Engineer: What is the starting design, and how does it sit on its target?

The target, a bacterial MerR family DNA-binding transcriptional regulator: MGNDVTPLTLGNYLTVGEAAETLGVSRSTLRNWDKAGKLKPYRHPVNGYRLYSRNELETLLKVVQSTQ

The starting nanobody: QVQLQESGGGLVMTGGSLRLSCAVSGRTVSDLNMAWFRQAPGKEREFVSGMIDILDKAYSADSVKDRFTISRDKTKNTVYLQMNSLKPEDTAVYYCAAAPNVFDLLRGLSSGFSYWGQGTQVTVSS

In silico complex, binder last:
Amino acid sequence: MGNDVTPLTLGNYLTVGEAAETLGVSRSTLRNWDKAGKLKPYRHPVNGYRLYSRNELETLLKVVQSTQ
Amino acid sequence: QVQLQESGGGLVMTGGSLRLSCAVSGRTVSDLNMAWFRQAPGKEREFVSGMIDILDKAYSADSVKDRFTISRDKTKNTVYLQMNSLKPEDTAVYYCAAAPNVFDLLRGLSSGFSYWGQGTQVTVSS
Repeated sequence: MGNDVTPLTLGNYLTVGEAAETLGVSRSTLRNWDKAGKLKPYRHPVNGYRLYSRNELETLLKVVQSTQ
Repeated sequence: QVQLQESGGGLVMTGGSLRLSCAVSGRTVSDLNMAWFRQAPGKEREFVSGMIDILDKAYSADSVKDRFTISRDKTKNTVYLQMNSLKPEDTAVYYCAAAPNVFDLLRGLSSGFSYWGQGTQVTVSS
């Protein structure tokens, strides 16, 4: 949950669709990972939609790329 | 209840190899972000290698990156650490650990891991 007054700009956060595309998985997979606690999103404070930190996803992808 | 049990430690000569095993019970190994940590005498526990559950990807700390590889075997519900080109500075107690959330694994801090094994001693002699 983002209590941060920093705006939830599109530059800092991704929707579930954008995050799924970034990770190469389905939106259903991301929702299941959330339920299982494996990859937890933030929630938009007004509408409750899942938001994924761009920086956290980029960190994850850098680790994946570095293991090649 | 998740339980982790390491095995395979021992004495090995510089330049040698060793494979550690971590038997996982109480949950499927593929549902956990598994990692190896080590603690050398007089030092804090440090991250060695990790397996990112959701992407089935392994990575290692820079200090061991070209020498140590984490892997897993789903049929045996076991995680391994293959250690090659061992050096005296690799001497430590090695711990198997698990974190449910991938970002706790990526941070690499022992405080972010929920499950721990008892440790297995690795001693690398000259």

Analyst: It has no settled position on the target. The structures and outcomes here are all computed, and none comes from a binding measurement. Numbering runs sequentially along each chain, without an antibody scheme.

Engineer: What does S30->Y/I54->L/L55->F/F103->Y do across the binder's three CDR loops?

Analyst: The old residues have no dependable contacts. Predicted affinity is essentially unchanged, so the start remains the parent, the design that replacements build on. On the target, Y30 grazes K38, L54 meets W33, K38 and L39, F55 meets W33, L60 and V64, and Y103 meets L39 and E56. These contacts don't explain the tie.

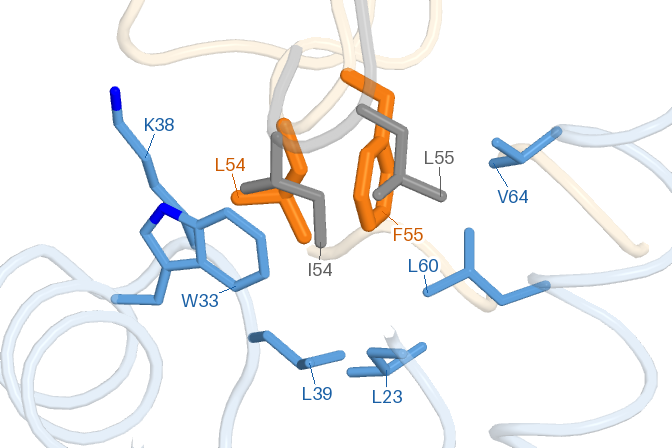
I54->L/L55->F near target W33, L39 and L60, with old side chains gray, new ones orange and target residues blue. Only one of the repeated predictions is pictured each time, with dashes for its possible hydrogen bonds; only those that persist from model to model count as bonds in the text.

Engineer: And L106->G in CDR3?

Analyst: L106 has no defined partner. The variant comes out behind in the prediction and is still unplaced. Glycine may remove useful hydrophobic surface or loosen the loop.

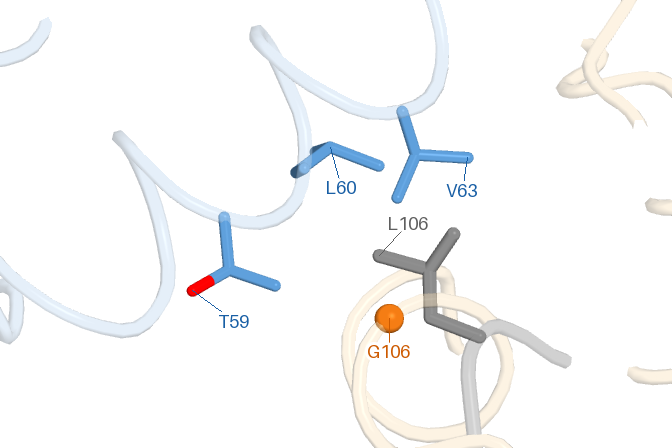
L106->G beside target T59, L60 and V63.

Engineer: What about A99->V, early in CDR3?

Analyst: A99 also has no established contact. The predicted gain is large, and this becomes the parent. The binder now settles onto the target, yet V99 makes no lasting contact with it. The branched side chain may brace CDR3 from within.

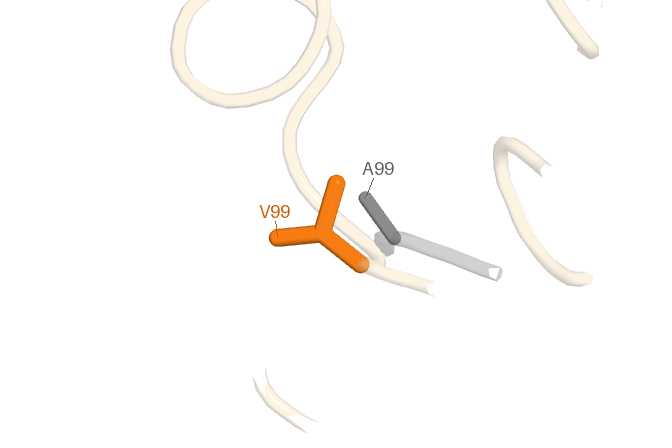
A99->V, with no target residue near enough to draw.

Engineer: How does L55->Y/N101->L/L106->F/R107->T fare?

Analyst: On the target, L55 rests against L60 and V64, N101 brushes G37, K38 and K40, L106 covers L60 and V63, and R107 forms a salt bridge with E56. The modelled interaction gets much weaker, and no reliable pose remains. Lost charge pairing or crowding could be responsible, but no replacement is isolated.

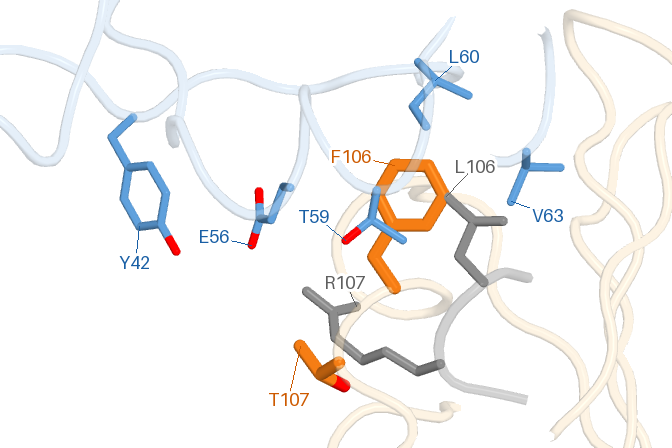
L106->F/R107->T near target E56, L60 and V63.

Engineer: V102->D, in CDR3?

Analyst: V102 hydrogen-bonds backbone to backbone with target K38 and lies against target L39. Predicted affinity falls sharply, and the placement becomes uncertain. Burying a charge against leucine is probably costly.

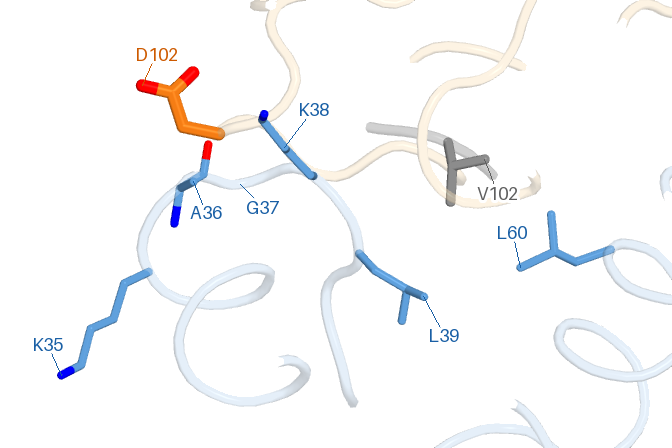
V102->D laid onto the parent's pose, near target K38 and L39.

Engineer: I52->L, in CDR2?

Analyst: I52 touches L60 and V63 on a target helix. The variant is inferior by the score. L52 keeps only L60, although binder D53 gains contact with target K38. Isoleucine's branching seems to fit this patch better.

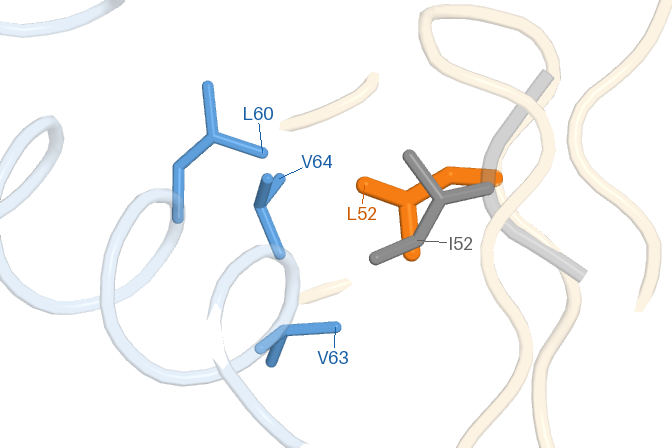
I52->L beside target L60, V63 and V64.

Engineer: What comes of S30->D/P100->A/S110->P/G112->A?

Analyst: S30 in CDR1 skims target K38. In CDR3, P100 skims target G37 and K38, while S110 and G112 have no steady partners. The set comes out ahead in the prediction and is the new parent. Contacts at these positions stay the same and don't explain it. Added negative charge near the lysine or altered loop shape may contribute.

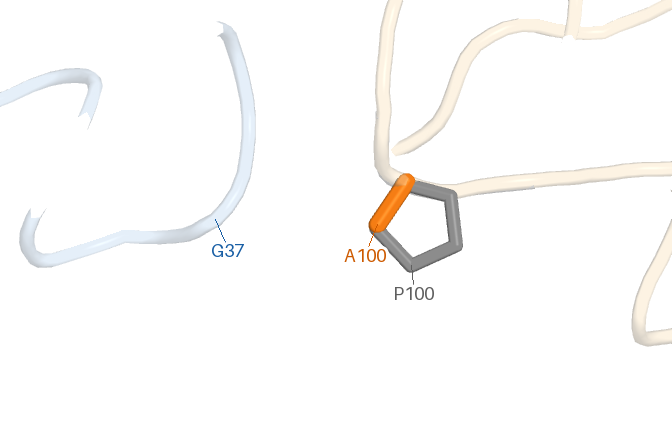
P100->A near target G37.

Engineer: F103->S, in CDR3?

Analyst: F103 lies against target L39 and E56. The result is a predicted loss. S103 only grazes E56, and binder R107 loses its salt bridge there. Serine is probably too small to fill the ring's place.

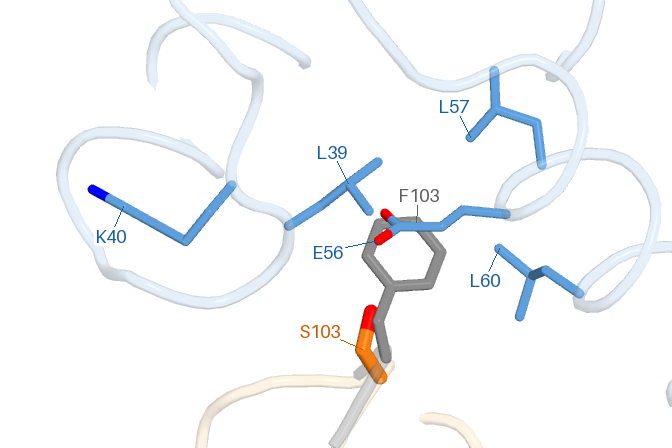
F103->S near target L39 and E56.

Engineer: And N101->A?

Analyst: N101 lightly touches the target loop at G37, K38 and K40. The modelled interaction gets weaker. A101 no longer reaches K40, and although binder F103 picks up target L60, the bridge from R107 to target E56 disappears. Asparagine may help position CDR3.

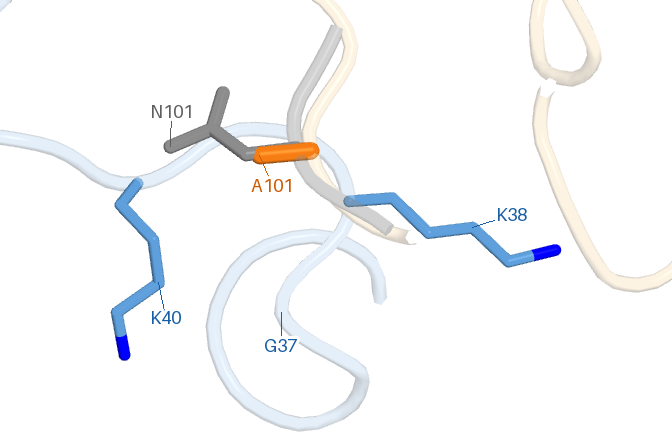
N101->A beside target G37, K38 and K40.

Engineer: What does F103->R do?

Analyst: It replaces the ring that meets target L39 and E56, and predicted affinity falls steeply. R103 hydrogen-bonds to the target's K40 backbone and pairs with E56, but L39 contact is gone, as is binder R107's bridge. The new charge pair apparently just displaces an existing one, at the cost of hydrophobic packing.

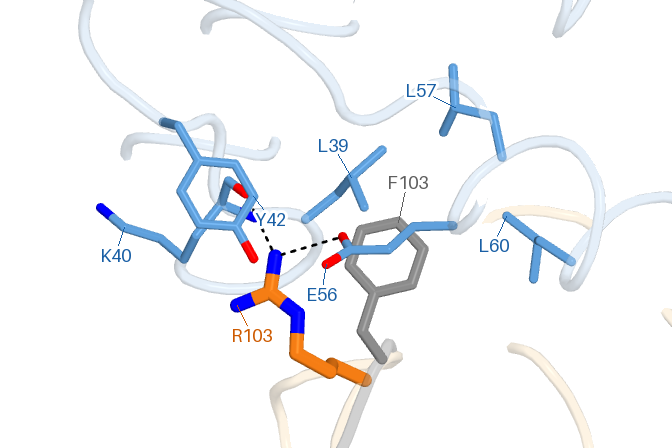
F103->R near target L39, K40 and E56.

Engineer: L55->S/Y59->R/F103->I/L106->F, spanning CDR2 and CDR3?

Analyst: On the target, L55 touches L60 and V64, Y59 touches V63, F103 touches L39 and E56, and L106 touches T59, L60 and V63. The variant lands far behind in the prediction, with no trustworthy pose. Disturbing so much nonpolar packing at once is the likely cause.

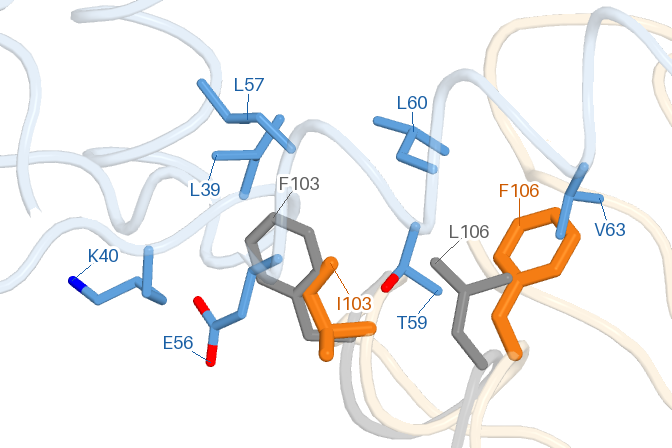
F103->I/L106->F laid onto the parent's pose, near target L39, L60 and V63.

Engineer: What about V102->Q?

Analyst: V102 pairs with the target's K38 backbone and packs against its L39. The predicted loss is large, and the binder no longer settles. Neutral glutamine fares like aspartate, suggesting that the site disfavors polar side chains, charged or not.

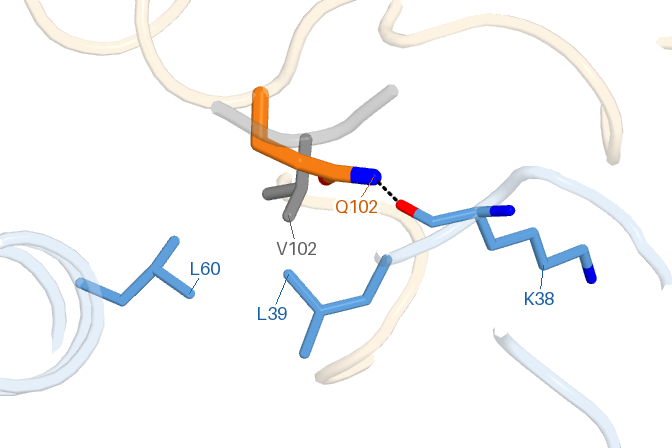
V102->Q near target K38, L39 and L60.

Engineer: I52->P?

Analyst: I52 sits against target L60 and V63. The variant is far inferior by the score and has no clear placement. Proline probably distorts the CDR2 backbone while offering less packing surface.

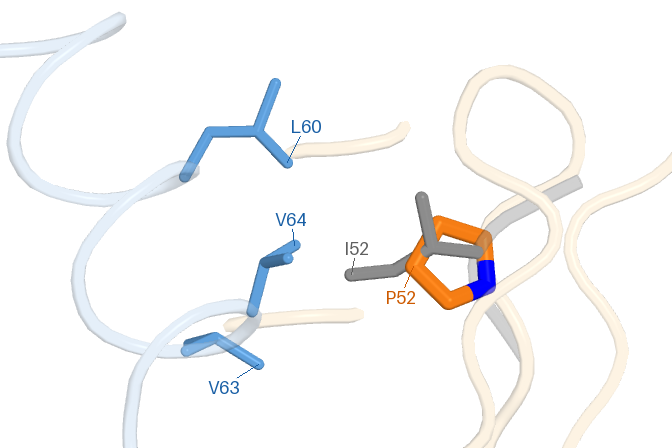
I52->P beside target L60, V63 and V64.

Engineer: How does D30->Q/D31->G/A58->N/F103->L turn out?

Analyst: On the target, D30 brushes K38, D31 forms a salt bridge with it, A58 brushes T67, and F103 meets L39 and E56. Predicted affinity falls. Q30 and N58 lose touch, G31 only grazes K38, and L103 keeps both partners. Binder N101 gains backbone hydrogen bonds, but binder D53 loses its own K38 bridge and L106 leaves target V63. Losing both bridges may matter most, though nothing isolates that.

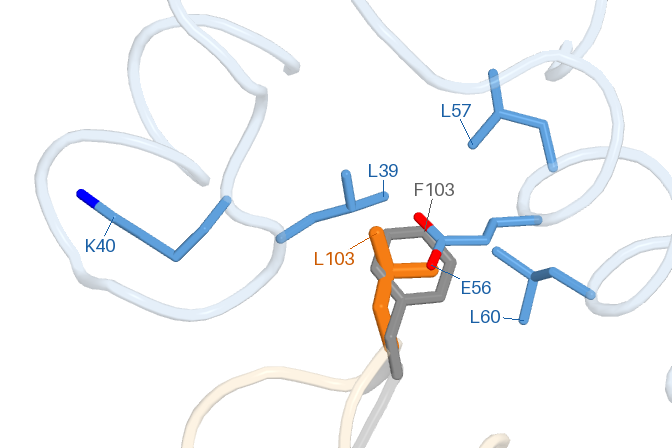
F103->L near target L39 and E56.

Engineer: And L55->F alone?

Analyst: L55 rests on target L60 and V64. The modelled interaction gets much stronger, making this the parent. F55 keeps both and reaches target W33, plausibly filling the hydrophobic patch more fully. Binder K57 gains a hydrogen bond to the target's S66 backbone, and binder N101 gains bonds to its G37 and K40 backbone. In round one, the other replacements or the unsettled parent may have masked this benefit.

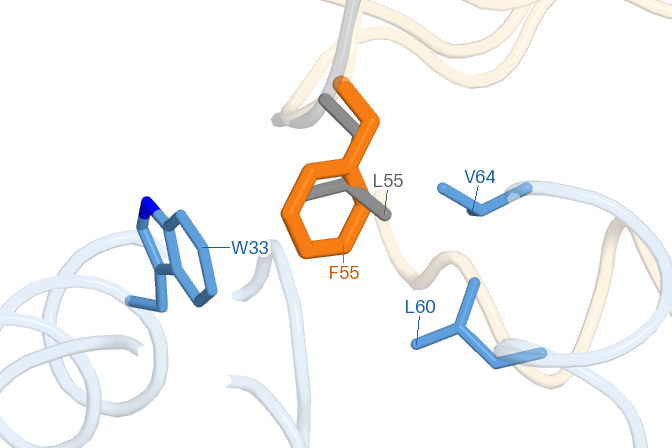
L55->F among target W33, L60 and V64.

Engineer: Y59->W/N101->W/V102->I/R107->L?

Analyst: On the target, Y59 touches V63, N101 and V102 hydrogen-bond along the loop from G37 to K40, and R107 pairs with E56. A large predicted loss follows, and the pose is no longer dependable. Added bulk and a missing charge are both possible causes.

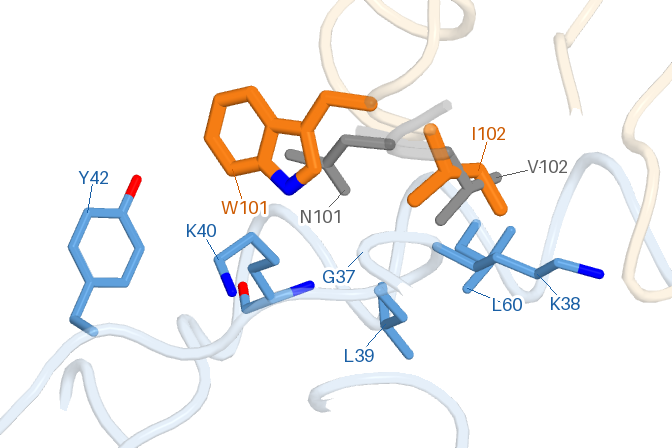
N101->W/V102->I along target G37, K38, L39 and K40.

Engineer: What does N101->Y do?

Analyst: N101 bonds to the target backbone at G37 and K40 and leans on K40. Predicted affinity drops sharply. Y101 keeps only the K40 packing. Binder F55 gains target L23, but V102 loses target K38 and L39, and K57 loses its bond to target S66. The ring probably pries the loops apart.

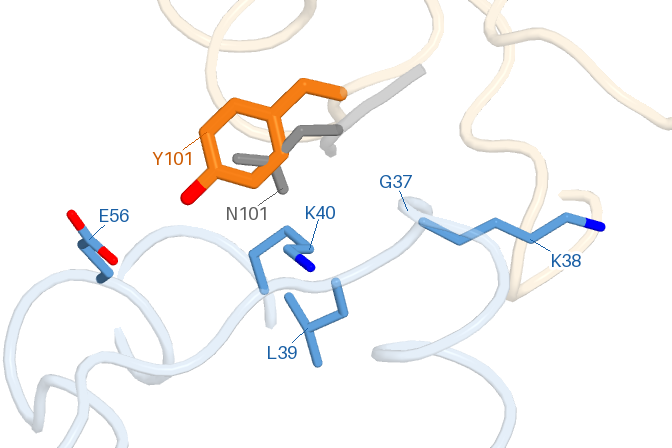
N101->Y beside target G37, K38 and K40.

Engineer: Which design is best overall?

Analyst: The one carrying S30->D/L55->F/A99->V/P100->A/S110->P/G112->A. It is far ahead of the start in the prediction, with a confidently modelled interface.

Its sequence: QVQLQESGGGLVMTGGSLRLSCAVSGRTVDDLNMAWFRQAPGKEREFVSGMIDIFDKAYSADSVKDRFTISRDKTKNTVYLQMNSLKPEDTAVYYCAAVANVFDLLRGLPSAFSYWGQGTQVTVSS

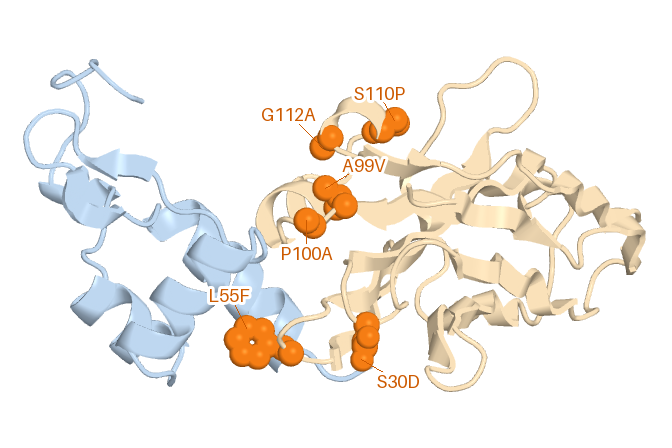
The whole final complex, with the target pale blue, the binder pale orange and side chains that differ from the start as orange spheres.

Engineer: So what does this target want from a binder?

Analyst: The predictions favor closely fitted nonpolar side chains over its W33, L39, L60, V63 and V64. The binder supplies phenylalanine at 55 and 103 and isoleucine at 52, supported by I54, Y59 and L106. Along the target's loop from G37 to K40, they favor compact, polar N101 and small, nonpolar V102, which both hydrogen-bond to its backbone. V99 seems to support that arrangement indirectly.

Complementary charges border the patch: binder D31 and D53 pair with target K38, and binder R107 with target E56, though none is replaced alone. The predictions argue against polar residues at 102, serine or arginine at 103, alanine or a bulky ring at 101, leucine or proline at 52, and glycine at 106.